# Minibinder variants against NAD(P)H-hydrate epimerase

The target was NAD(P)H-hydrate epimerase from Lachnospiraceae bacterium.

Target sequence: MEEYFSGNLSVPLSDCRSKCLGKKLICVAGVGNNGGDGACIAGIIKEKAIKNVETQLIVCGNLEKASWEFLYQLSVYKKLGGNVKFYKEEGDLRKEALSIDDKKSVIIVDALFGTGLAREVAGSFAALIAEMNELKSEGAVVVAVDVPSGINTDNGKVMGIAAFADATITFGYNKKGLITKTGKEYAGRVIVKDIGIPEEAYRKVMNA

Starting binder: MLTREELFEIFEDFMADVFKEAFELMEKSNLSDEDKEEIIKGMKSFYKRVGAFLEFLYFGDDDPSFFN

Structure prediction before any mutation:
């Protein structure tokens, strides 16, 4: 039964028969290092994508508080001619999916928040997560970078609101919050990539 | 149509450009050697995270993997 719920995600999204890669990839990025990962992924696909995959980067957050990694990757994406939208209000994400008739051809990369989320998600971030969840319910595929945005990695609690992901690619260790009942529900299929991150460096990121 | 080898080449070419500019900025900085070392660790982690995520998007959780 459990494998039945996650069985479809053992097949690569880009290699799922007729629509694994989709027609549009929308990267939803916060202004920290998680968003930097997302912006870089969008840049690679933009520059080197094999035909007919449109990219869109949607940025949410205060650029004055952005990490240098995020700002650098944002500048790279812009230099490639990538489309950037700064999220202001409900509808800003949905508008980018409107050009795609079959929502199953939309891939959303959730790069808003990684580890270290300390407070409840509110404001524009909450509105953006709600839009991601609405689009997922309509067929869009959501893949989370490290953790579904809004999930507390220590205990799996929903911090105000959280993104429902079809898959979560988590780095280093599987987070305690992702193995809880609630965490599993939001994370979809959790793929753990052991990339050799030292635990102390990881703890610093989690506590920032 | 995209093979794992082709994806790896695409990824490596892109990341080489990204890191070249980042290294140049770091070398012009007033950062201590210790701070530069931490940035390099971060760049290695970044490289592996982006690579692993991109590989999943194209191929899922198949073996072999270039990023484990």
């Amino acid at each position: 039964m459990e494998e039945y719920f996650s069985g479809n995600l053992s097949v690569p999204l880009s290699d799922c028969r007729s629509k694994c890669l989709g027609k549009k990839l929308i990267c939803v990025a916060g202004v920290g290092n998680n968003g930097g990962d997302g912006a870089c992924i969008a840049g690679i696909i933009k520059e080197k994508a094999i035909k007919n995959v449109e990219t869109q980067l949607i940025v949410c957050g205060n650029l004055e508080k952005a990490s240098w990694e995020f700002l650098y990757q944002l500048s790279v994406y812009k230099k490639l001619g990538g489309n950037v939208k700064f999220y202001k209000e409900e509808g800003d994400l949905r508008k980018e999916a409107l050009s795609i008739d079959d929502k199953k051809s939309v891939i959303i990369v959730d790069a808003l928040f990684g580890t270290g989320l300390a407070r409840e998600v509110a404001g524009s971030f909450a509105a953006l997560i709600a839009e991601m969840n609405e689009l997922k319910s309509e067929g869009a595929v959501v893949v989370a970078v490290d953790v579904p945005s809004g999930i507390n990695t220590d205990n799996g609690k929903v911090m105000g609101i959280a993104a429902f992901a079809d898959a979560t690619i988590t780095f280093g260790y599987n987070k305690k919050g992702l193995i809880t009942k609630t965490g599993k529900e939001y994370a979809g299929r959790v793929i753990v990539k052991d990339i050799g991150i030292p635990e102390e460096a990881y703890r610093k990121v989690m506590n920032a | 149509m995209l093979t794992r080898e082709e994806l790896f080449e695409i990824f490596e070419d892109f990341m080489a450009d990204v890191f070249k500019e980042a290294f140049e900025l770091m070398e012009k900085s007033n950062l201590s050697d210790e701070d530069k070392e931490e940035i390099i660790k971060g760049m290695k982690s970044f490289y592996k995270r982006v690579g692993a995520f991109l590989e999943f998007l194209y191929f899922g959780d198949d073996d072999p993997s270039f990023f484990n």

All structures were generated by a model, and all effects on binding were predicted from them rather than measured.

## R to N at position 49

Swapping R to N at binder position 49 was predicted to reduce affinity sharply. R49, on the second helix, had formed a salt bridge with target D37 and rested against target F171. N49 still reached both, but with a neutral hydrogen bond to D37. In this setting, giving up the charge pair was probably costly. The swap was dropped.

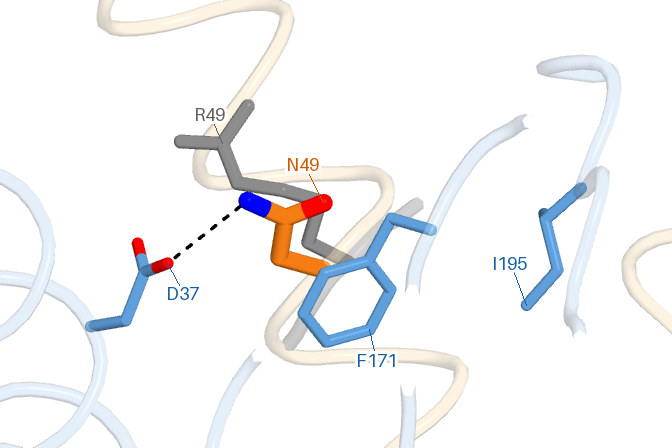
R to N at position 49 near target D37, F171 and I195, with the old side chain gray, the new one orange and target residues blue. Throughout, dashed lines are the polar contacts of just the one model drawn; the discussion ignores those that don't recur across predictions.

## D to A at position 62

The predicted outcome for D to A at position 62, compared with the best design so far, was a wash. Neither side chain made lasting contact with the target from this loop, so the charge apparently mattered little. D62 stayed.

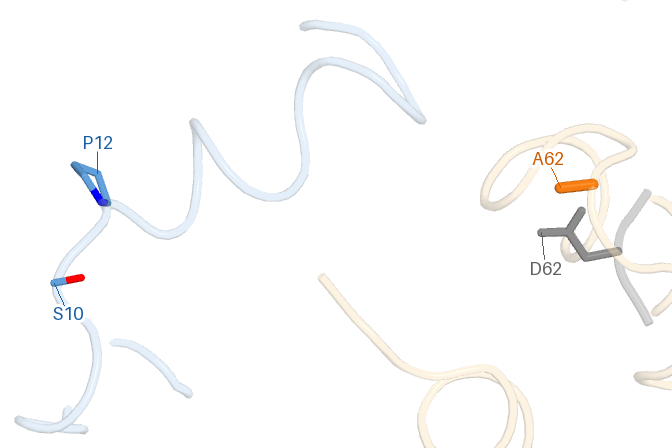
D to A at position 62, with target S10 and P12.

## F to I at position 67

After F to I at position 67, computed affinity stood level with that of the best design so far. The loop residue F67 had only grazed target I195, and I67 held no contact at all. The binder settled differently, but there seemed to be little to lose here. F67 was retained.

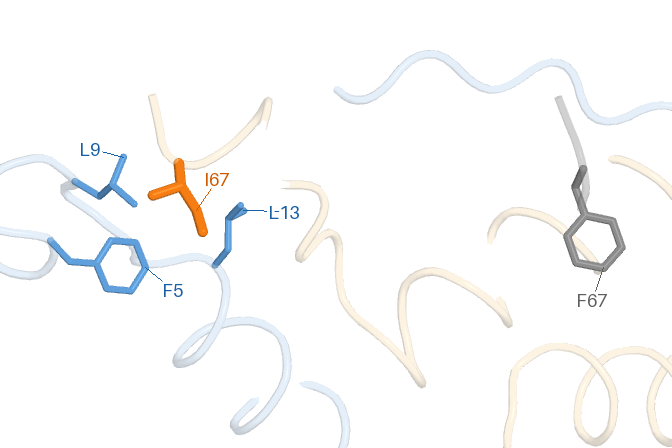
F to I at position 67, with the old binder laid onto the new pose and target F5, L9 and L13 drawn.

## L to R at position 54

When L to R at position 54 went into the binder, predicted affinity fell steeply. L54, on the second helix, had nestled against target I44 and I45. The variant could not be placed reliably, so its contacts were unknown, but a charged group would be expected to suit that greasy patch poorly. L54 stayed.

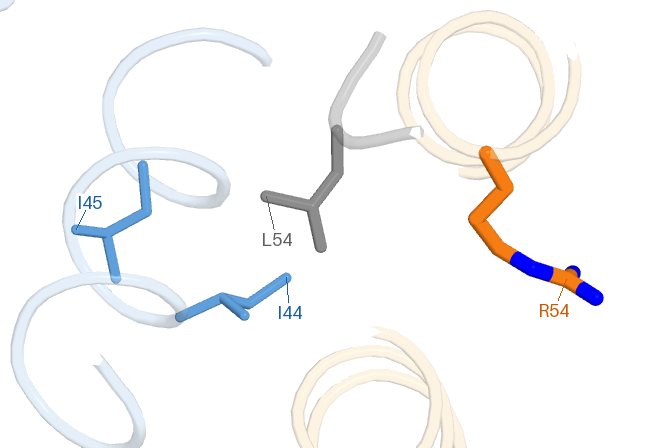
L to R at position 54, with the variant laid onto the earlier design's pose and target I44 and I45 drawn.

## F to W at position 53

The variant with F to W at position 53 was modelled to bind far worse than the best design so far. F53 had reached from the second helix into a hydrophobic pocket of target I41, V109, V143, A144, V145 and I169. With W53, no dependable binding arrangement emerged. The pocket may have been too tight for a double ring, and the swap was discarded.

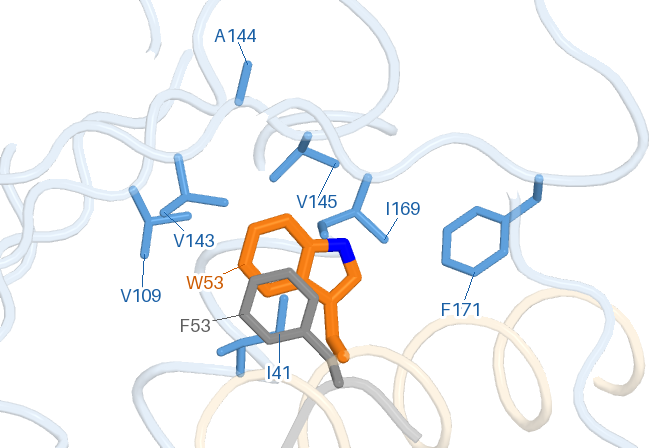
F to W at position 53, with target I41, V109, V143, A144, V145, I169 and F171.

## Y to N at position 58

By the model's reckoning, Y to N at position 58 made a much weaker binder. Y58, on the second helix, had covered target L21, whereas the small, polar N58 only brushed target K51. Binder D17 also came close to the like-charged target E47. Lost nonpolar contact and added repulsion could both have contributed. Y58 stayed.

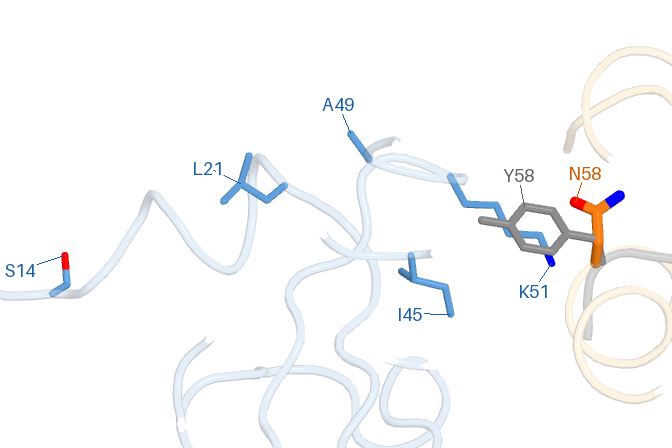
Y to N at position 58, with target S14, L21, I45, A49 and K51.

## E to Q at position 21

The swap of E to Q at position 21 was predicted to be affinity-neutral. E21, on the first helix, had leaned on target Y72 and hydrogen-bonded to it, while Q21 hardly met that residue. The bond therefore seemed dispensable, though the swap offered no advantage and was left out.

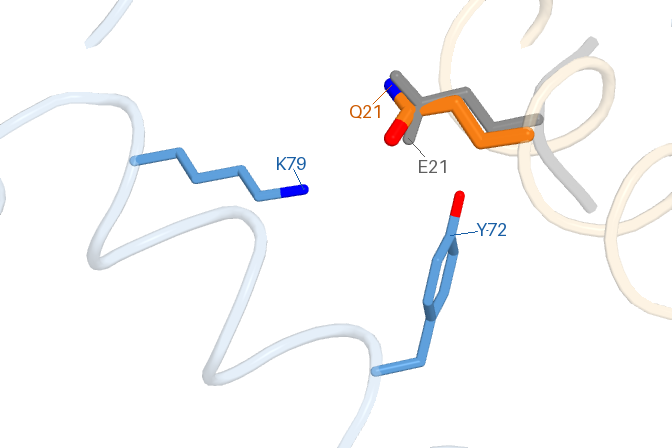
E to Q at position 21, with target Y72 and K79.

## E to W at position 21

For E to W at position 21, the computed outcome against the best design so far was a loss. W21 lay against target Y72 and V76 without the hydrogen bond, and binder F14 lost touch with target C40. Since glutamine had shed the same bond harmlessly, the ring's bulk was the likelier problem. E21 remained.

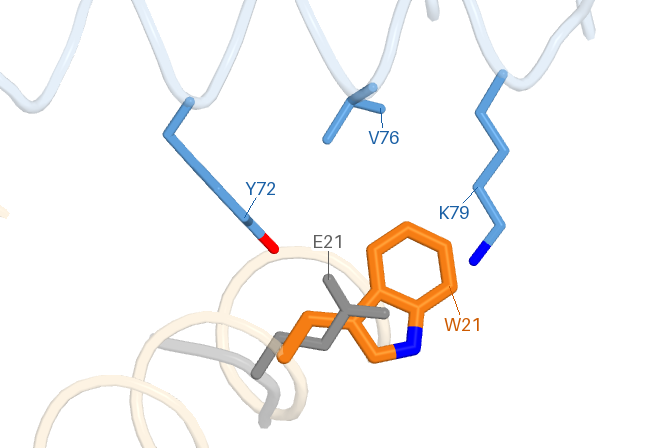
E to W at position 21, with target Y72, V76 and K79.

## F to Y at position 46

Predicted affinity after F to Y at position 46 stood far below that of the best design so far. F46, on the second helix, had sat against target D37, C40 and Q73. Y46 traded contact with D37 for target E69 and gained a hydrogen bond to Q73. These contacts did not readily explain the drop, although the longer side chain may have fitted awkwardly. The swap was rejected.

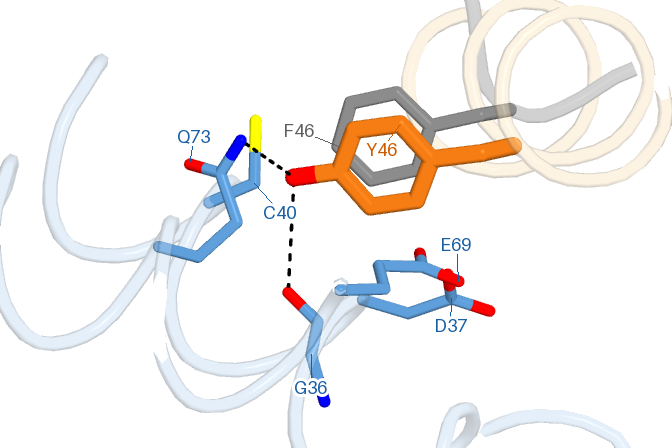
F to Y at position 46, with target G36, D37, C40, E69 and Q73.

## F to Q at position 53, F to M at 56, Y to F at 58

With F to Q at position 53, F to M at 56 and Y to F at 58, expected affinity fell heavily. F53 had filled its pocket, F56 had rested on target L13, V143, A167, I169 and I191, and Y58 had met target L21. The variant's placement was uncertain. A polar glutamine in the hydrophobic pocket was a plausible cause, but the swaps could not be judged separately. None was kept.

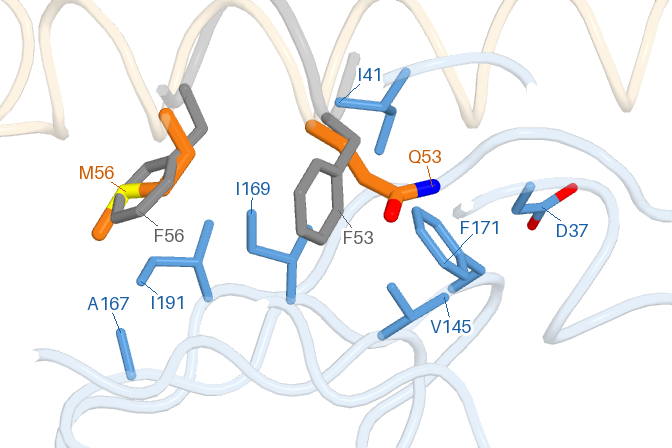
F to Q at position 53 and F to M at 56, with target D37, I41, V145, A167, I169, F171 and I191.

## L to F at position 2

The variant with L to F at position 2 performed on par with the best design so far in the predictions. L2, in the opening loop, had skimmed target I50, and F2 made fuller contact with it. Extra contact at this edge apparently added little, so L2 stayed.

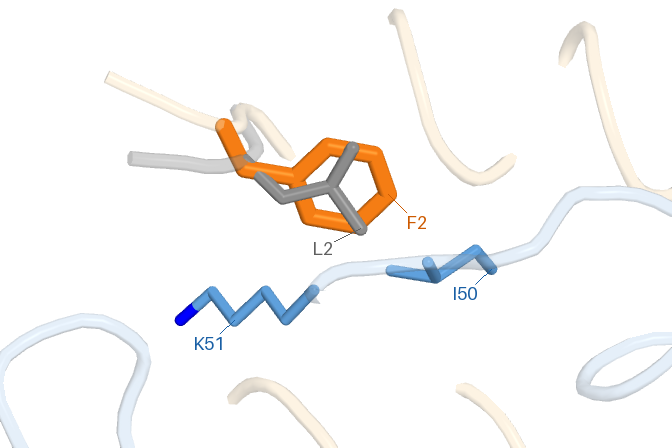
L to F at position 2, with target I50 and K51.

## V to I at position 50

The model rated the variant with V to I at position 50 a weaker binder. V50, on the second helix, had touched target C40. I50 also reached target D37 and I41, but the binder moved and its F56 lost contact with target L13. The extra carbon may have crowded a close fit. V50 was retained.

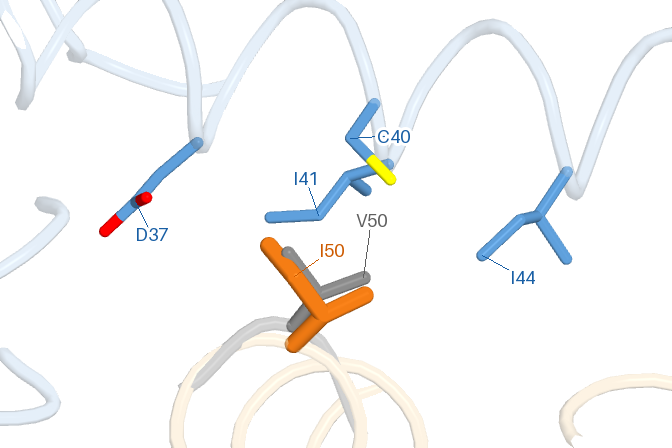
V to I at position 50, with target D37, C40, I41 and I44.

## L to N at position 57, G to D at 60, D to Q at 61

Together, L to N at position 57, G to D at 60 and D to Q at 61 were predicted to reduce affinity severely. L57, on the second helix, had lightly touched target L25, I41, I45 and V143. In the following loop, G60 had no regular partner and D61 formed a salt bridge with target R189. The variant yielded no trustworthy complex. Lost hydrophobicity, loop flexibility or charge pairing could each have mattered, and all three swaps were dropped.

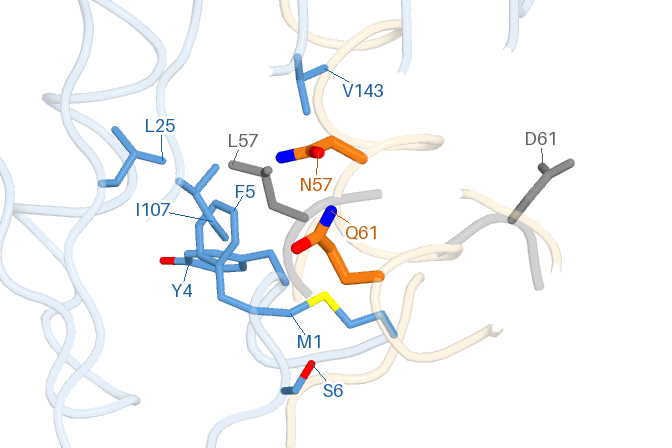
L to N at position 57 and D to Q at 61, with target M1, Y4, F5, S6, L25, I107 and V143.

## F to Q at position 46

The predicted outcome for F to Q at position 46 was a gain over the best design so far. Where F46 had pressed against target D37, C40 and Q73, Q46 hydrogen-bonded to Q73 and the backbone of target G36. Binder V50 also gained contact with target D37 and I41, although a few contacts elsewhere lapsed. Tyrosine had bonded to Q73 too, so the benefit probably lay in a slimmer, flexible side chain that could also reach the backbone. This variant became the best design so far.

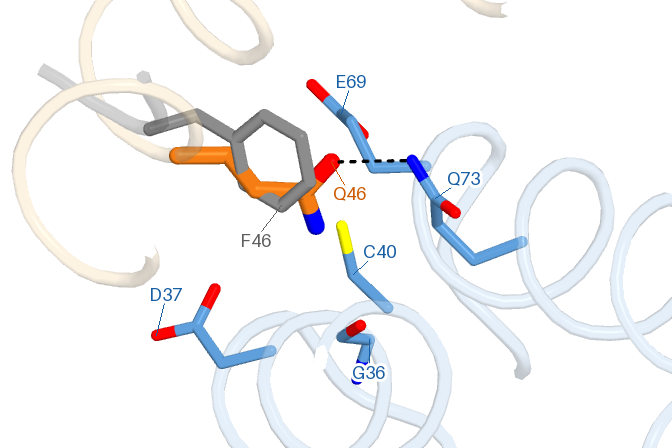
F to Q at position 46, with target G36, D37, C40, E69 and Q73.

## R to N at position 49, alongside Q46

After R to N at position 49 in the Q46 design, computed affinity stood above that of the best design so far. The salt bridge to target D37 again became a hydrogen bond, and this position lost contact with target F171. The binder repositioned, bringing its V18 to target V76 and its I39 to target E69, and restoring the hydrogen bond from its E21 to target Y72.

The same swap had fared badly beside F46. With glutamine one helical turn away, the shorter asparagine may have allowed a fit that was previously unavailable. N49 was carried forward.

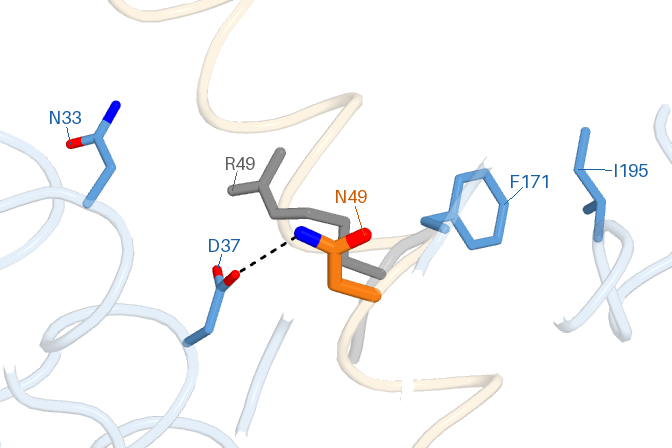
R to N at position 49, with target N33, D37, F171 and I195.

## F to Y at position 14, S to I at 45, Y to F at 58

When F to Y at position 14, S to I at 45 and Y to F at 58 went in together, predicted affinity rose. On the first helix, Y14 kept the contacts of F14 with target G43, I44, E47 and L80. Neither S45 nor I45 engaged the target consistently. F58 stayed against target L21 and I50 but no longer met target K51. Elsewhere, binder N49 regained target F171, and the backbone of binder A22 hydrogen-bonded to target Y72, while some other contacts faded. No single swap could be credited, and all three were carried forward.

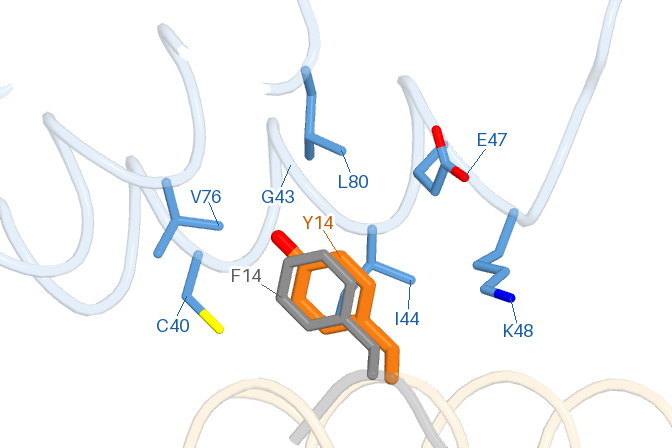
F to Y at position 14, with target C40, G43, I44, E47, K48, V76 and L80.

## G to N at position 42, F to Y at 56, S to T at 65

The variant with G to N at position 42, F to Y at 56 and S to T at 65 was modelled to bind about as well as the best design so far. On the second helix, G42 had grazed target N33 and E69, and N42 hydrogen-bonded to E69. Y56 kept target A167, I169 and I191 but lost V143. In the loop, T65 gave up a faint contact with target K193. Small effects may have cancelled, and none of the swaps was adopted.

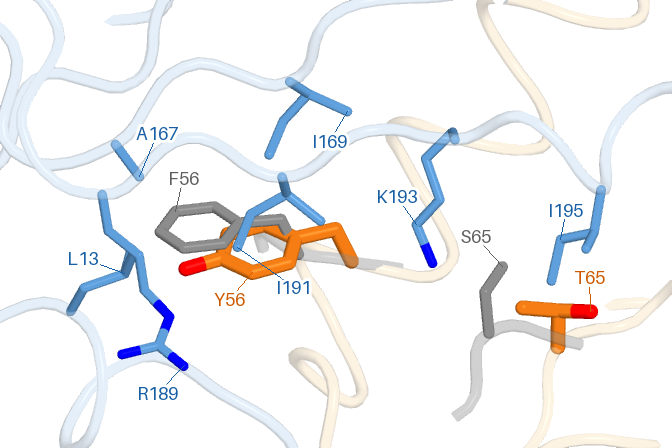
F to Y at position 56 and S to T at 65, with target L13, A167, I169, R189, I191, K193 and I195.

## F to Y at position 56, P to L at 64, S to T at 65

By the model's estimate, F to Y at position 56, P to L at 64 and S to T at 65 left the binder about as good as before. Y56 preserved the contacts of F56, this time including target V143. In the loop, L64 brushed target V141, where P64 had no partner, and T65 brushed target R17 instead of K193. The binder shifted and its F19 reached target M206, with no evident net benefit. These swaps were also left out.

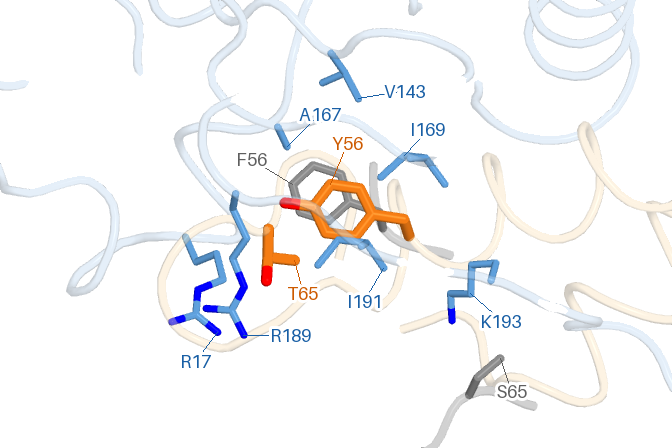
F to Y at position 56 and S to T at 65, with target R17, V143, A167, I169, R189, I191 and K193.

## The overall best design

The best design carried Y14, I45, Q46, N49 and F58. It was predicted to bind far better than the start, with a confidently modelled interface.

Final binder: MLTREELFEIFEDYMADVFKEAFELMEKSNLSDEDKEEIIKGMKIQYKNVGAFLEFLFFGDDDPSFFN

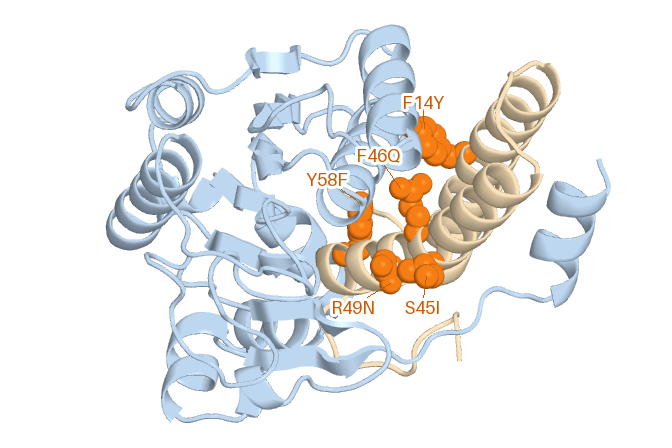
The whole final complex, with the target pale blue, the binder pale orange and side chains that differ from the start shown as orange spheres.

## What the predictions favored

The predictions favored a hydrophobic face on the binder's second helix: F53 in the pocket around target I41, V109 and V145, L54 against target I44 and I45, and a compact V50 beside target C40. Aromatic rings suited position 56, near target I169 and I191, and position 58, near target L21. On the first helix, a ring at position 14 covered target I44 and L80.

Near target G36, D37 and Q73, the preference was for neutral hydrogen-bonding side chains at binder positions 46 and 49, with N49 helping only once Q46 was present. Binder D61 kept its salt bridge to target R189, though its worth was never isolated.

The predictions argued against extra bulk at binder positions 21, 46, 50 and 53, a charge at 54, and a small polar residue at 58. Swaps at the loop positions 2, 62 and 67 made little difference to predicted binding.